# Designing a nanobody against a bacterial DUF59 protein

The target is a bacterial DUF59 domain-containing protein: MATKEEIMEALKNVYDPEIMINIVDLGLVYDVEVDEENKTVTVKYSLTAPGCPLSHIIDAEIQKYAAQVEGIEHVETELVWEPMWNPSMMSDEAKLTLGYDV

The starting binder is a nanobody of 126 residues: QVQLVESGGGLVQAGGSLRLSCAASGRTPLPPVMGWYRQAPGKQRELVAAIDVLGYTNYGDFVKGRFTISRGNAKNTVYLQMNSLSVEDTAVYYCAATTFVESWESQFEEETMDYWGQGTQVTVSS

Predicted complex (target, then binder):
């Protein structure tokens, strides 16, 4: 059965195409909820800036990679803006890669 | 050590356009913040535009939508597209960069800029 951890690992394949860091390390995945009974995952995520023209690409990539996890048949995505993303939400590795203090 | 090389300055008539470029070389990682400041004779240096590696921008109030900063695909180059130039835009334009951000909330402050280019003259004739 699919686990939250398996979904998060799959989502590391989804990149912000301008920053070239995956959305998990960017801190853009706010929540993952797995409904094992209905084989459904719900991914709550954000973007680095409102009005990003790449939102549909990132949304499609989330659906693609989450659906590849064994035991998942349906993927729901929810783009949210609260809390507003900021660089402090990145993993330490992503911060160091981009020149930010950890 | 980061080296900043400006280009694109020159003489232009009022109402015209120029595009400035600044290339950073030396260190990795790439500068998290790069930008442009200007200084006219007898005036204090002032922010024109800055951009971080994440795409966030900050503009001086006088820009009023006339200038656009962007960052090249490789992220080591920034461009300043200057449109609708007036004689009051005449100044030396300096590229500046911060190579380490201690606080993202203050990353665009002039005091955080570690490296400066030699400057390129922009002259707007009436």
């Amino acid at each position: 059965m699919a686990t939250k951890e398996e979904i998060m690992e799959a989502l590391k394949n989804v990149y912000d195409p301008e920053i070239m860091i995956n959305i998990v390390d960017l801190g853009l995945v706010y929540d993952v909820e797995v409904d094992e009974e209905n084989k459904t995952v719900t991914v709550k995520y954000s973007l680095t800036a409102p009005g990003c023209p790449l939102s549909h690409i990132i949304d499609a990539e989330i659906q693609k990679y989450a659906a590849q996890v064994e035991g998942i048949e349906h993927v729901e995505t929810e783009l949210v803006w609260e809390p507003m993303w900021n660089p402090s939400m990145m993993s330490d590795e992503a911060k160091l890669t981009l020149g930010y203090d950890v | 050590q980061v080296q900043l090389v400006e280009s694109g300055g020159g003489l232009v008539q009022a109402g015209g356009s120029l595009r400035l470029s600044c290339a950073a070389s030396g260190r990795t990682p790439l500068p998290p913040v790069m930008g442009w400041y200007r200084q006219a004779p007898g005036k204090q240096r002032e922010l024109v535009a800055a951009i971080d590696v994440l795409g966030y921008t900050n503009y001086g109030d006088f820009v009023k939508g006339r200038f656009t900063i962007s960052r090249g695909n490789a992220k080591n180059t920034v461009y300043l597209q200057m449109n609708s130039l007036s004689v009051e835009d005449t100044a030396v334009y300096y590229c500046a960069a911060t190579t380490f951000v201690e606080s993202w909330e203050s990353q665009f402050e002039e005091e955080t800029m570690d490296y400066w280019g030699q400057g390129t003259q922009v002259t707007v004739s009436s």

Residues are numbered sequentially along each chain, without an antibody numbering scheme. Every structure and outcome here comes from computation, and none has been tested at the bench.

The site combines target loop residues, including Ile19, Thr48, Trp85 and the stretch from Gly99 to Asp101, with the helical residues Pro87 and Leu98. All three of the nanobody's binding loops reach it at the start. CDR1 touches the target's Gly99, CDR2 covers the largely hydrophobic surface around Ile19, Trp85 and Leu98, and CDR3 lies along Gly99 to Asp101 and extends to Asn86 and Pro87. Each variant is made from the best design so far, called the parent, and compared with it.

1. P32L puts leucine in place of a CDR1 proline that rests against the target's Gly99. Here the replacement lowers predicted binding, and the parent stays. The variant cannot be placed reliably on the target, so its contacts are unknown. Proline restricts the backbone, and the loop may depend on that constraint.

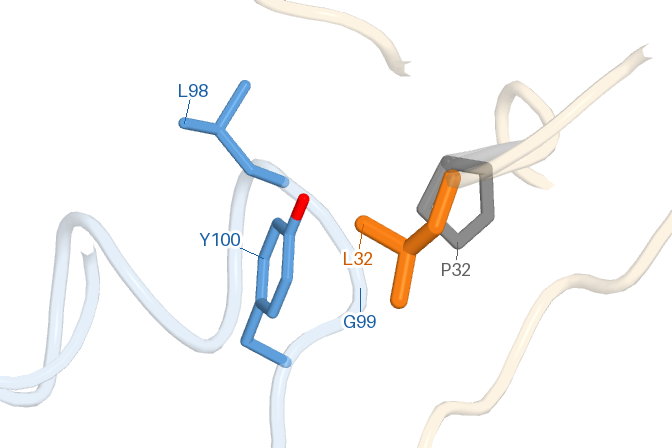
P32L is overlaid on the parent's pose near target Leu98, Gly99 and Tyr100, with the old side chain gray, the new one orange and target residues blue. Throughout, dashed lines are the polar contacts of just the one model drawn; some don't hold up in repeat predictions, and the text doesn't count them.

2. E102D shortens a CDR3 glutamate that only grazes the target's Asp101. Next to the parent, this variant is predicted to bind worse, and it is dropped. No dependable arrangement of the complex emerges, so contacts cannot explain the loss. Since the charge is unchanged, side-chain length or backbone preference may matter.

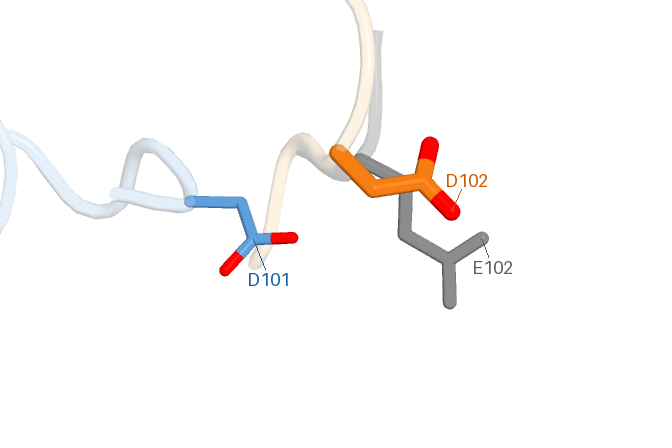
E102D is shown beside target Asp101.

3. P32G swaps the binder proline that touches target Gly99 for glycine. With this replacement, the binder is expected to bind worse, so proline stays. Its position on the target is again uncertain. Both a larger and a smaller residue fall short, which suggests that proline's ring contributes more than bulk.

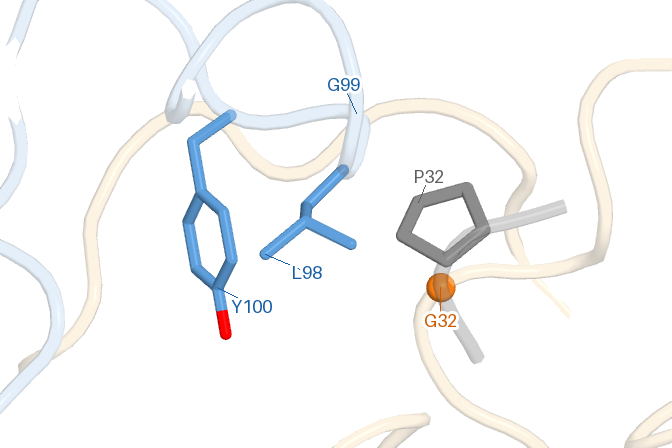
P32G is shown with target Leu98, Gly99 and Tyr100.

4. W104H replaces a CDR3 tryptophan that lies against the target's Asn86, Pro87 and Tyr100. The variant's predicted affinity increases, and it becomes the parent. His104 contacts target Trp85, Asn86 and Pro87, and the whole binder shifts. In CDR1, Arg27 gains a salt bridge to target Asp101 and a hydrogen bond to the backbone of Gly99, which binder Pro29 now touches too. In exchange, binder Leu54 leaves target Pro87, binder Tyr56 leaves target Trp85, and binder Val101 loses its backbone hydrogen bond to Gly99. Removing the bulky indole plausibly lets the nanobody settle into a more favorable position.

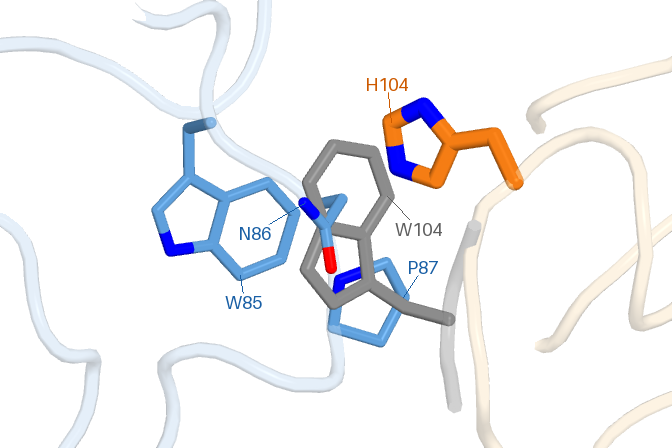
W104H is shown with target Trp85, Asn86 and Pro87, with the earlier binder overlaid on the new pose.

5. F100R puts arginine in place of a CDR3 phenylalanine that contacts the target's Asp101. Relative to the parent, it strengthens the modelled association and is carried forward. Arg100 only brushes target Tyr100, while binder Val53 loses touch with that tyrosine and binder Tyr56 gives up its packing and hydrogen bond with target Thr48. These contacts do not explain the gain. A positive charge may suit the neighborhood of the acidic Asp101, although Arg100 forms no salt bridge to it.

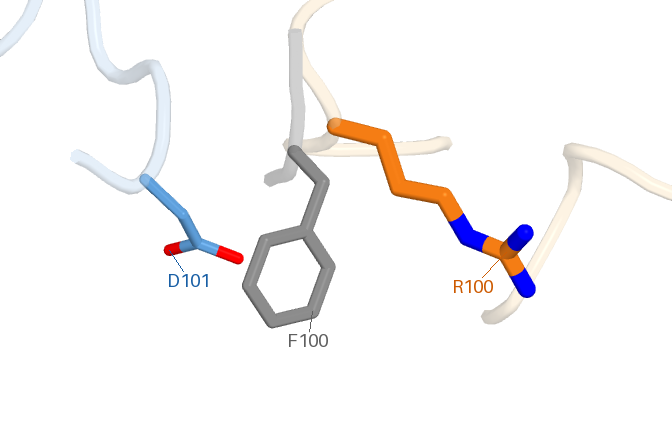
F100R is shown beside target Asp101.

6. V101I enlarges a CDR3 valine that sits among the target's Pro87, Ser88, Lys95 and Tyr100. In this binder, the replacement is neutral for predicted binding, and valine stays. Isoleucine touches the same residues, so its extra carbon apparently finds nothing useful to fill.

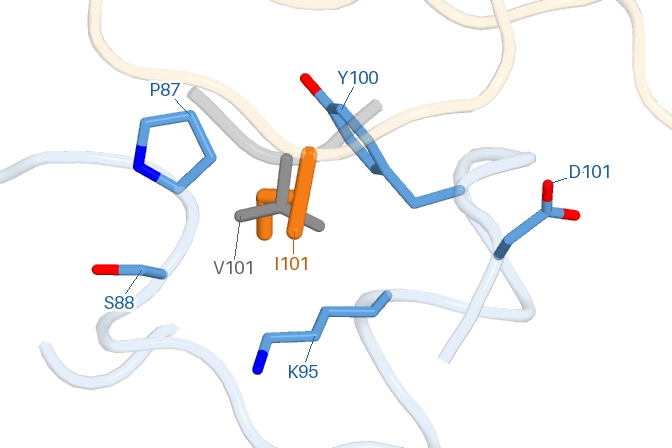
V101I is shown among target Pro87, Ser88, Lys95, Tyr100 and Asp101.

7. L54F brings an aromatic ring to CDR2, where leucine touches the target's Ile19, Thr48 and Trp85. Here the replacement raises predicted binding, giving a new parent. Phe54 keeps those neighbors and also reaches target Met90, Leu98 and Tyr100, while binder Pro29 picks up contact with Leu98. The broad, nonpolar ring probably fills this hydrophobic patch more completely than leucine can.

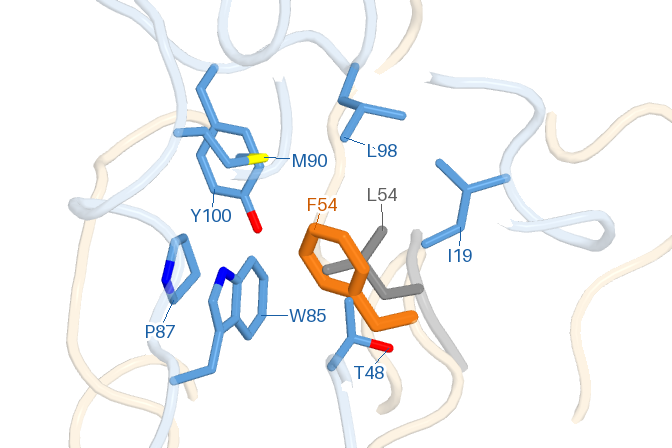
L54F is shown with target Ile19, Thr48, Trp85, Pro87, Met90, Leu98 and Tyr100.

8. V101I is now made in the parent carrying Phe54, where the valine still meets target Pro87, Ser88, Lys95 and Tyr100. The variant is predicted to bind equally well and is not kept. Isoleucine again has the same partners. Elsewhere, binder Arg27 settles against target Gly99 and binder Tyr56 against Thr48, while binder Pro29 parts from Leu98, with no evident net benefit.

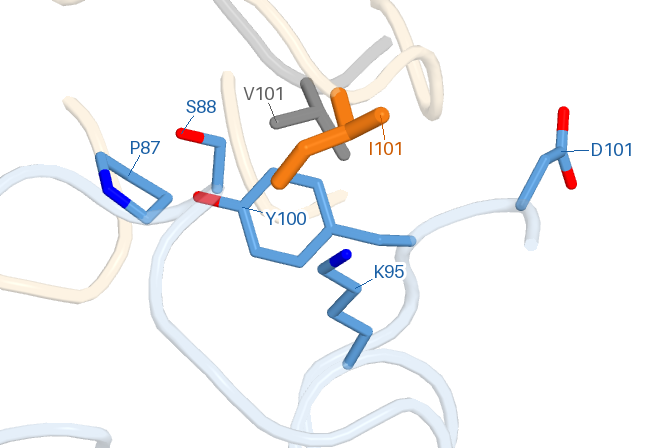
V101I is shown with target Pro87, Ser88, Lys95, Tyr100 and Asp101.

9. P32L is made in the current parent, whose Pro32 touches both Gly99 and Tyr100 of the target. With leucine there, the binder is expected to bind far worse, and the parent stands. No trustworthy pose is available to inspect. CDR1 now makes more of the interface, which may make disturbing its shape more costly.

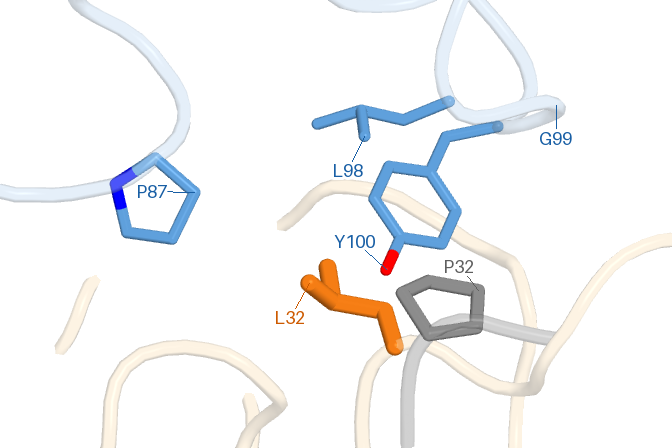
P32L is shown with target Pro87, Leu98, Gly99 and Tyr100.

10. F54W enlarges the CDR2 ring that contacts target Ile19, Thr48, Trp85, Met90, Leu98 and Tyr100. The variant's computed affinity decreases, so phenylalanine stays. Trp54 gains a hydrogen bond to target Asp16 and holds most of the old contacts, but loses Tyr100. The larger ring may fit the patch less neatly, at a cost that the new bond does not repay.

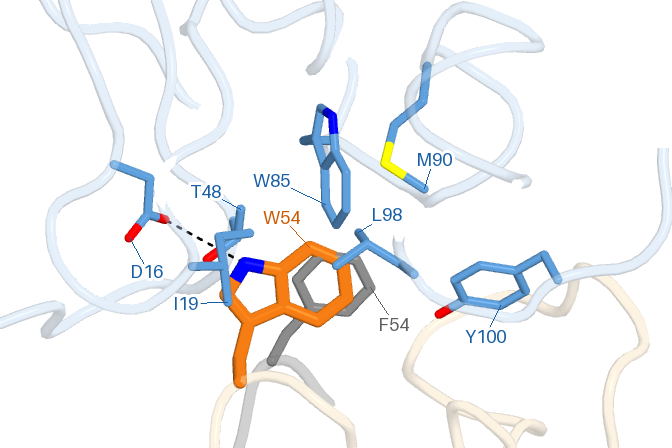
F54W is shown with target Asp16, Ile19, Thr48, Trp85, Met90, Leu98 and Tyr100.

11. F54Y adds a hydroxyl to the same binder ring, in the patch that includes target Trp85, Met90 and Leu98. Relative to the parent, it greatly weakens the predicted association and is discarded. Tyr54 hydrogen-bonds to target Tyr100 and touches Pro87, but no longer reaches Met90, and binder His104 loses its own contact with Pro87. A hydroxyl is costly to take out of water, and accommodating it probably moves the ring from its preferred seat.

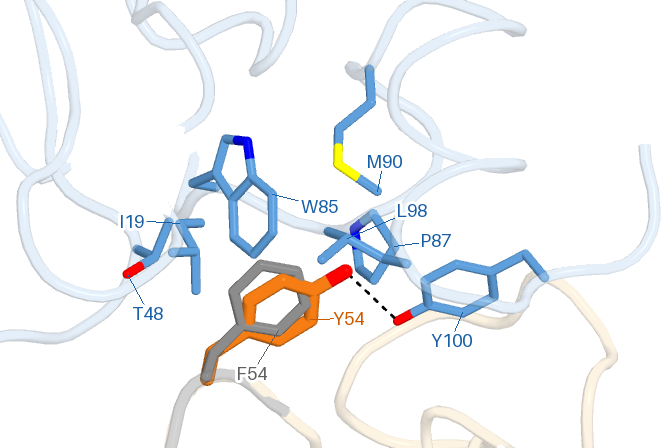
F54Y is shown with target Ile19, Thr48, Trp85, Pro87, Met90, Leu98 and Tyr100.

12. L30Y replaces a CDR1 leucine that only skims the target's Leu98 and Gly99. In this binder it is a neutral change for modelled binding, and leucine stays. Tyr30 is just as peripheral, and binder Pro29 and Val53 both lose contact with Leu98. The position seems too far out for a larger ring to help.

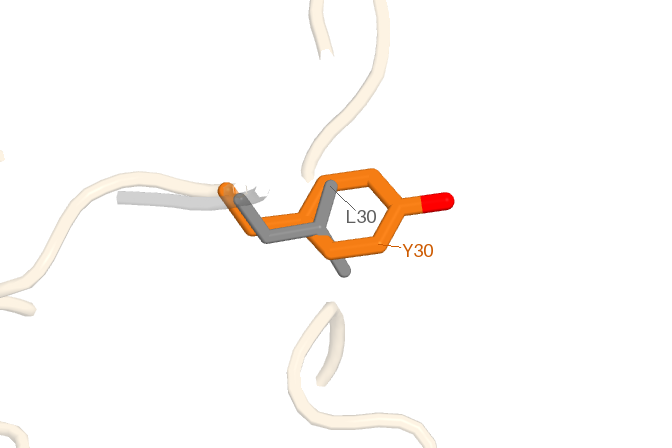
L30Y is shown with no target residue near enough to draw.

13. P32S puts a small polar residue in place of the binder proline beside target Gly99 and Tyr100. Here the replacement sharply lowers predicted binding and is dropped. As with leucine and glycine, the binder finds no convincing placement. Such different side chains all lack proline's backbone constraint, making loop shape the likeliest explanation.

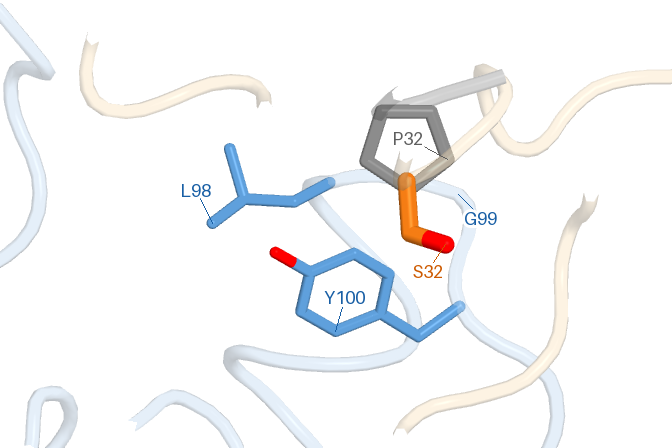
P32S is shown with target Leu98, Gly99 and Tyr100.

14. V53I lengthens a CDR2 valine that leans on the target's Leu98. Next to the parent, the variant is predicted to bind about equally well, so valine remains. Ile53 still touches only Leu98. Binder Tyr56 regains target Thr48, and binder His104 trades its Pro87 contact for a hydrogen bond to the backbone of target Trp85. Either branched hydrophobic residue appears adequate.

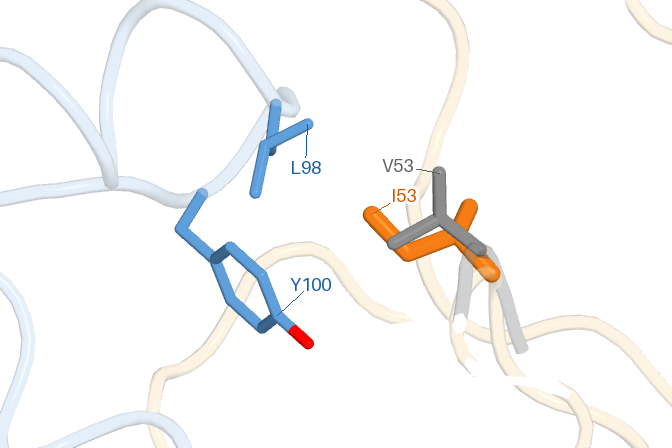
V53I is shown with target Leu98 and Tyr100.

15. P29T replaces the CDR1 proline that lies against target Leu98 and Gly99. With threonine there, the binder is expected to bind about as well, and the parent is unchanged. Thr29 makes no consistent contact with the target, while binder Arg27 adds packing against Gly99. That may compensate, or the contacts of Pro29 may simply be worth little.

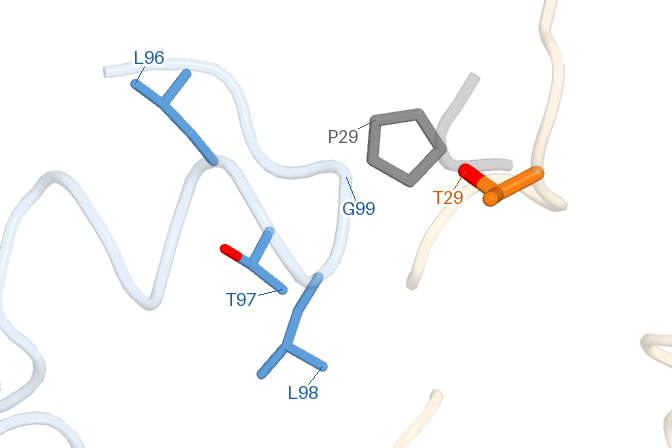
P29T is shown with target Leu96, Thr97, Leu98 and Gly99.

16. H104Q substitutes glutamine for the CDR3 histidine, which in this parent touches target Trp85 and Pro87. The variant's predicted affinity is maintained, and histidine stays. Gln104 makes only glancing contact with target Thr48 and Trp85. This suggests that the earlier gain at this position owes more to removing tryptophan than to histidine's own packing.

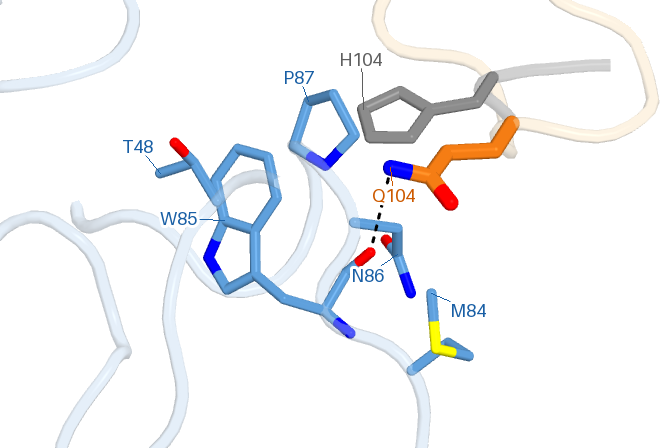
H104Q is shown with target Thr48, Met84, Trp85, Asn86 and Pro87.

17. L30N puts a polar amide in place of the binder leucine at the fringe of target Leu98 and Gly99. It leaves the computed association essentially unaltered and is not adopted. Asn30 remains marginal, but nearby contacts rearrange: binder Thr28 meets Gly99, Arg27 loses its hydrogen bond to that glycine, and Pro29 lets go of both target residues. This part of CDR1 seems to have several comparable arrangements.

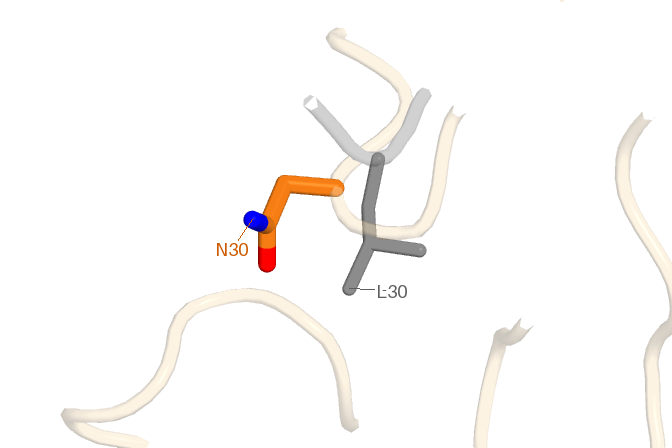
L30N is shown without target residues, as none lies close enough.

18. H104N puts asparagine in place of the binder histidine that meets target Trp85 and Pro87. In this binder, the change is neutral for predicted binding, and the parent is retained. Asn104 exchanges that packing for a hydrogen bond to the Trp85 backbone, and binder Tyr56 touches target Thr48. Several polar residues smaller than tryptophan appear to serve equally well.

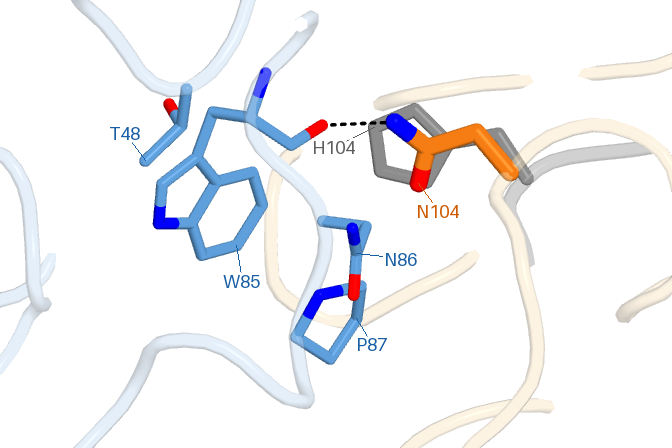
H104N is shown with target Thr48, Trp85, Asn86 and Pro87.

The best design overall is L54F+F100R+W104H: QVQLVESGGGLVQAGGSLRLSCAASGRTPLPPVMGWYRQAPGKQRELVAAIDVFGYTNYGDFVKGRFTISRGNAKNTVYLQMNSLSVEDTAVYYCAATTRVESHESQFEEETMDYWGQGTQVTVSS

It is predicted to bind far better than the starting nanobody, though confidence in its modelled interface is only moderate.

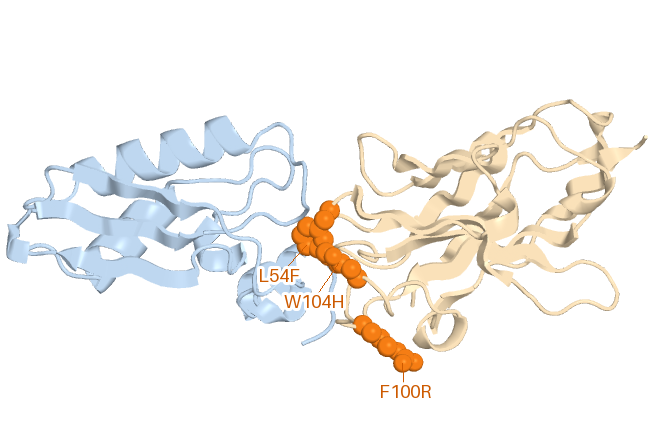
The final complex is shown with the target pale blue, the binder pale orange and the side chains of L54F+F100R+W104H as orange spheres.

The predictions favor a binder that covers this target's hydrophobic patch with a nonpolar ring of matching size. Binder Phe54 does so against target Ile19, Thr48, Trp85, Met90, Leu98 and Tyr100. Leucine reaches less of the patch, while tryptophan and especially tyrosine fare worse than phenylalanine despite each adding a hydrogen bond. Binder Val53 meets target Leu98, and binder Val101 sits among Pro87, Ser88, Lys95 and Tyr100. Valine is enough at both positions, with isoleucine adding nothing.

Along the target's Gly99 to Asp101 loop, the favored design supplies polar partners. Binder Arg27 bonds to the Gly99 backbone and forms a salt bridge with Asp101, and binder Thr99 hydrogen-bonds to Asp101, although neither is tested by replacement. Binder positions 29 and 30 tolerate the changes tried. In CDR3, the predictions prefer arginine to phenylalanine at 100, and a modest polar residue such as histidine, glutamine or asparagine at 104. They argue against tryptophan at 104, against shortening Glu102 to aspartate, and most consistently against replacing Pro32, which appears to hold CDR1 in shape against the target.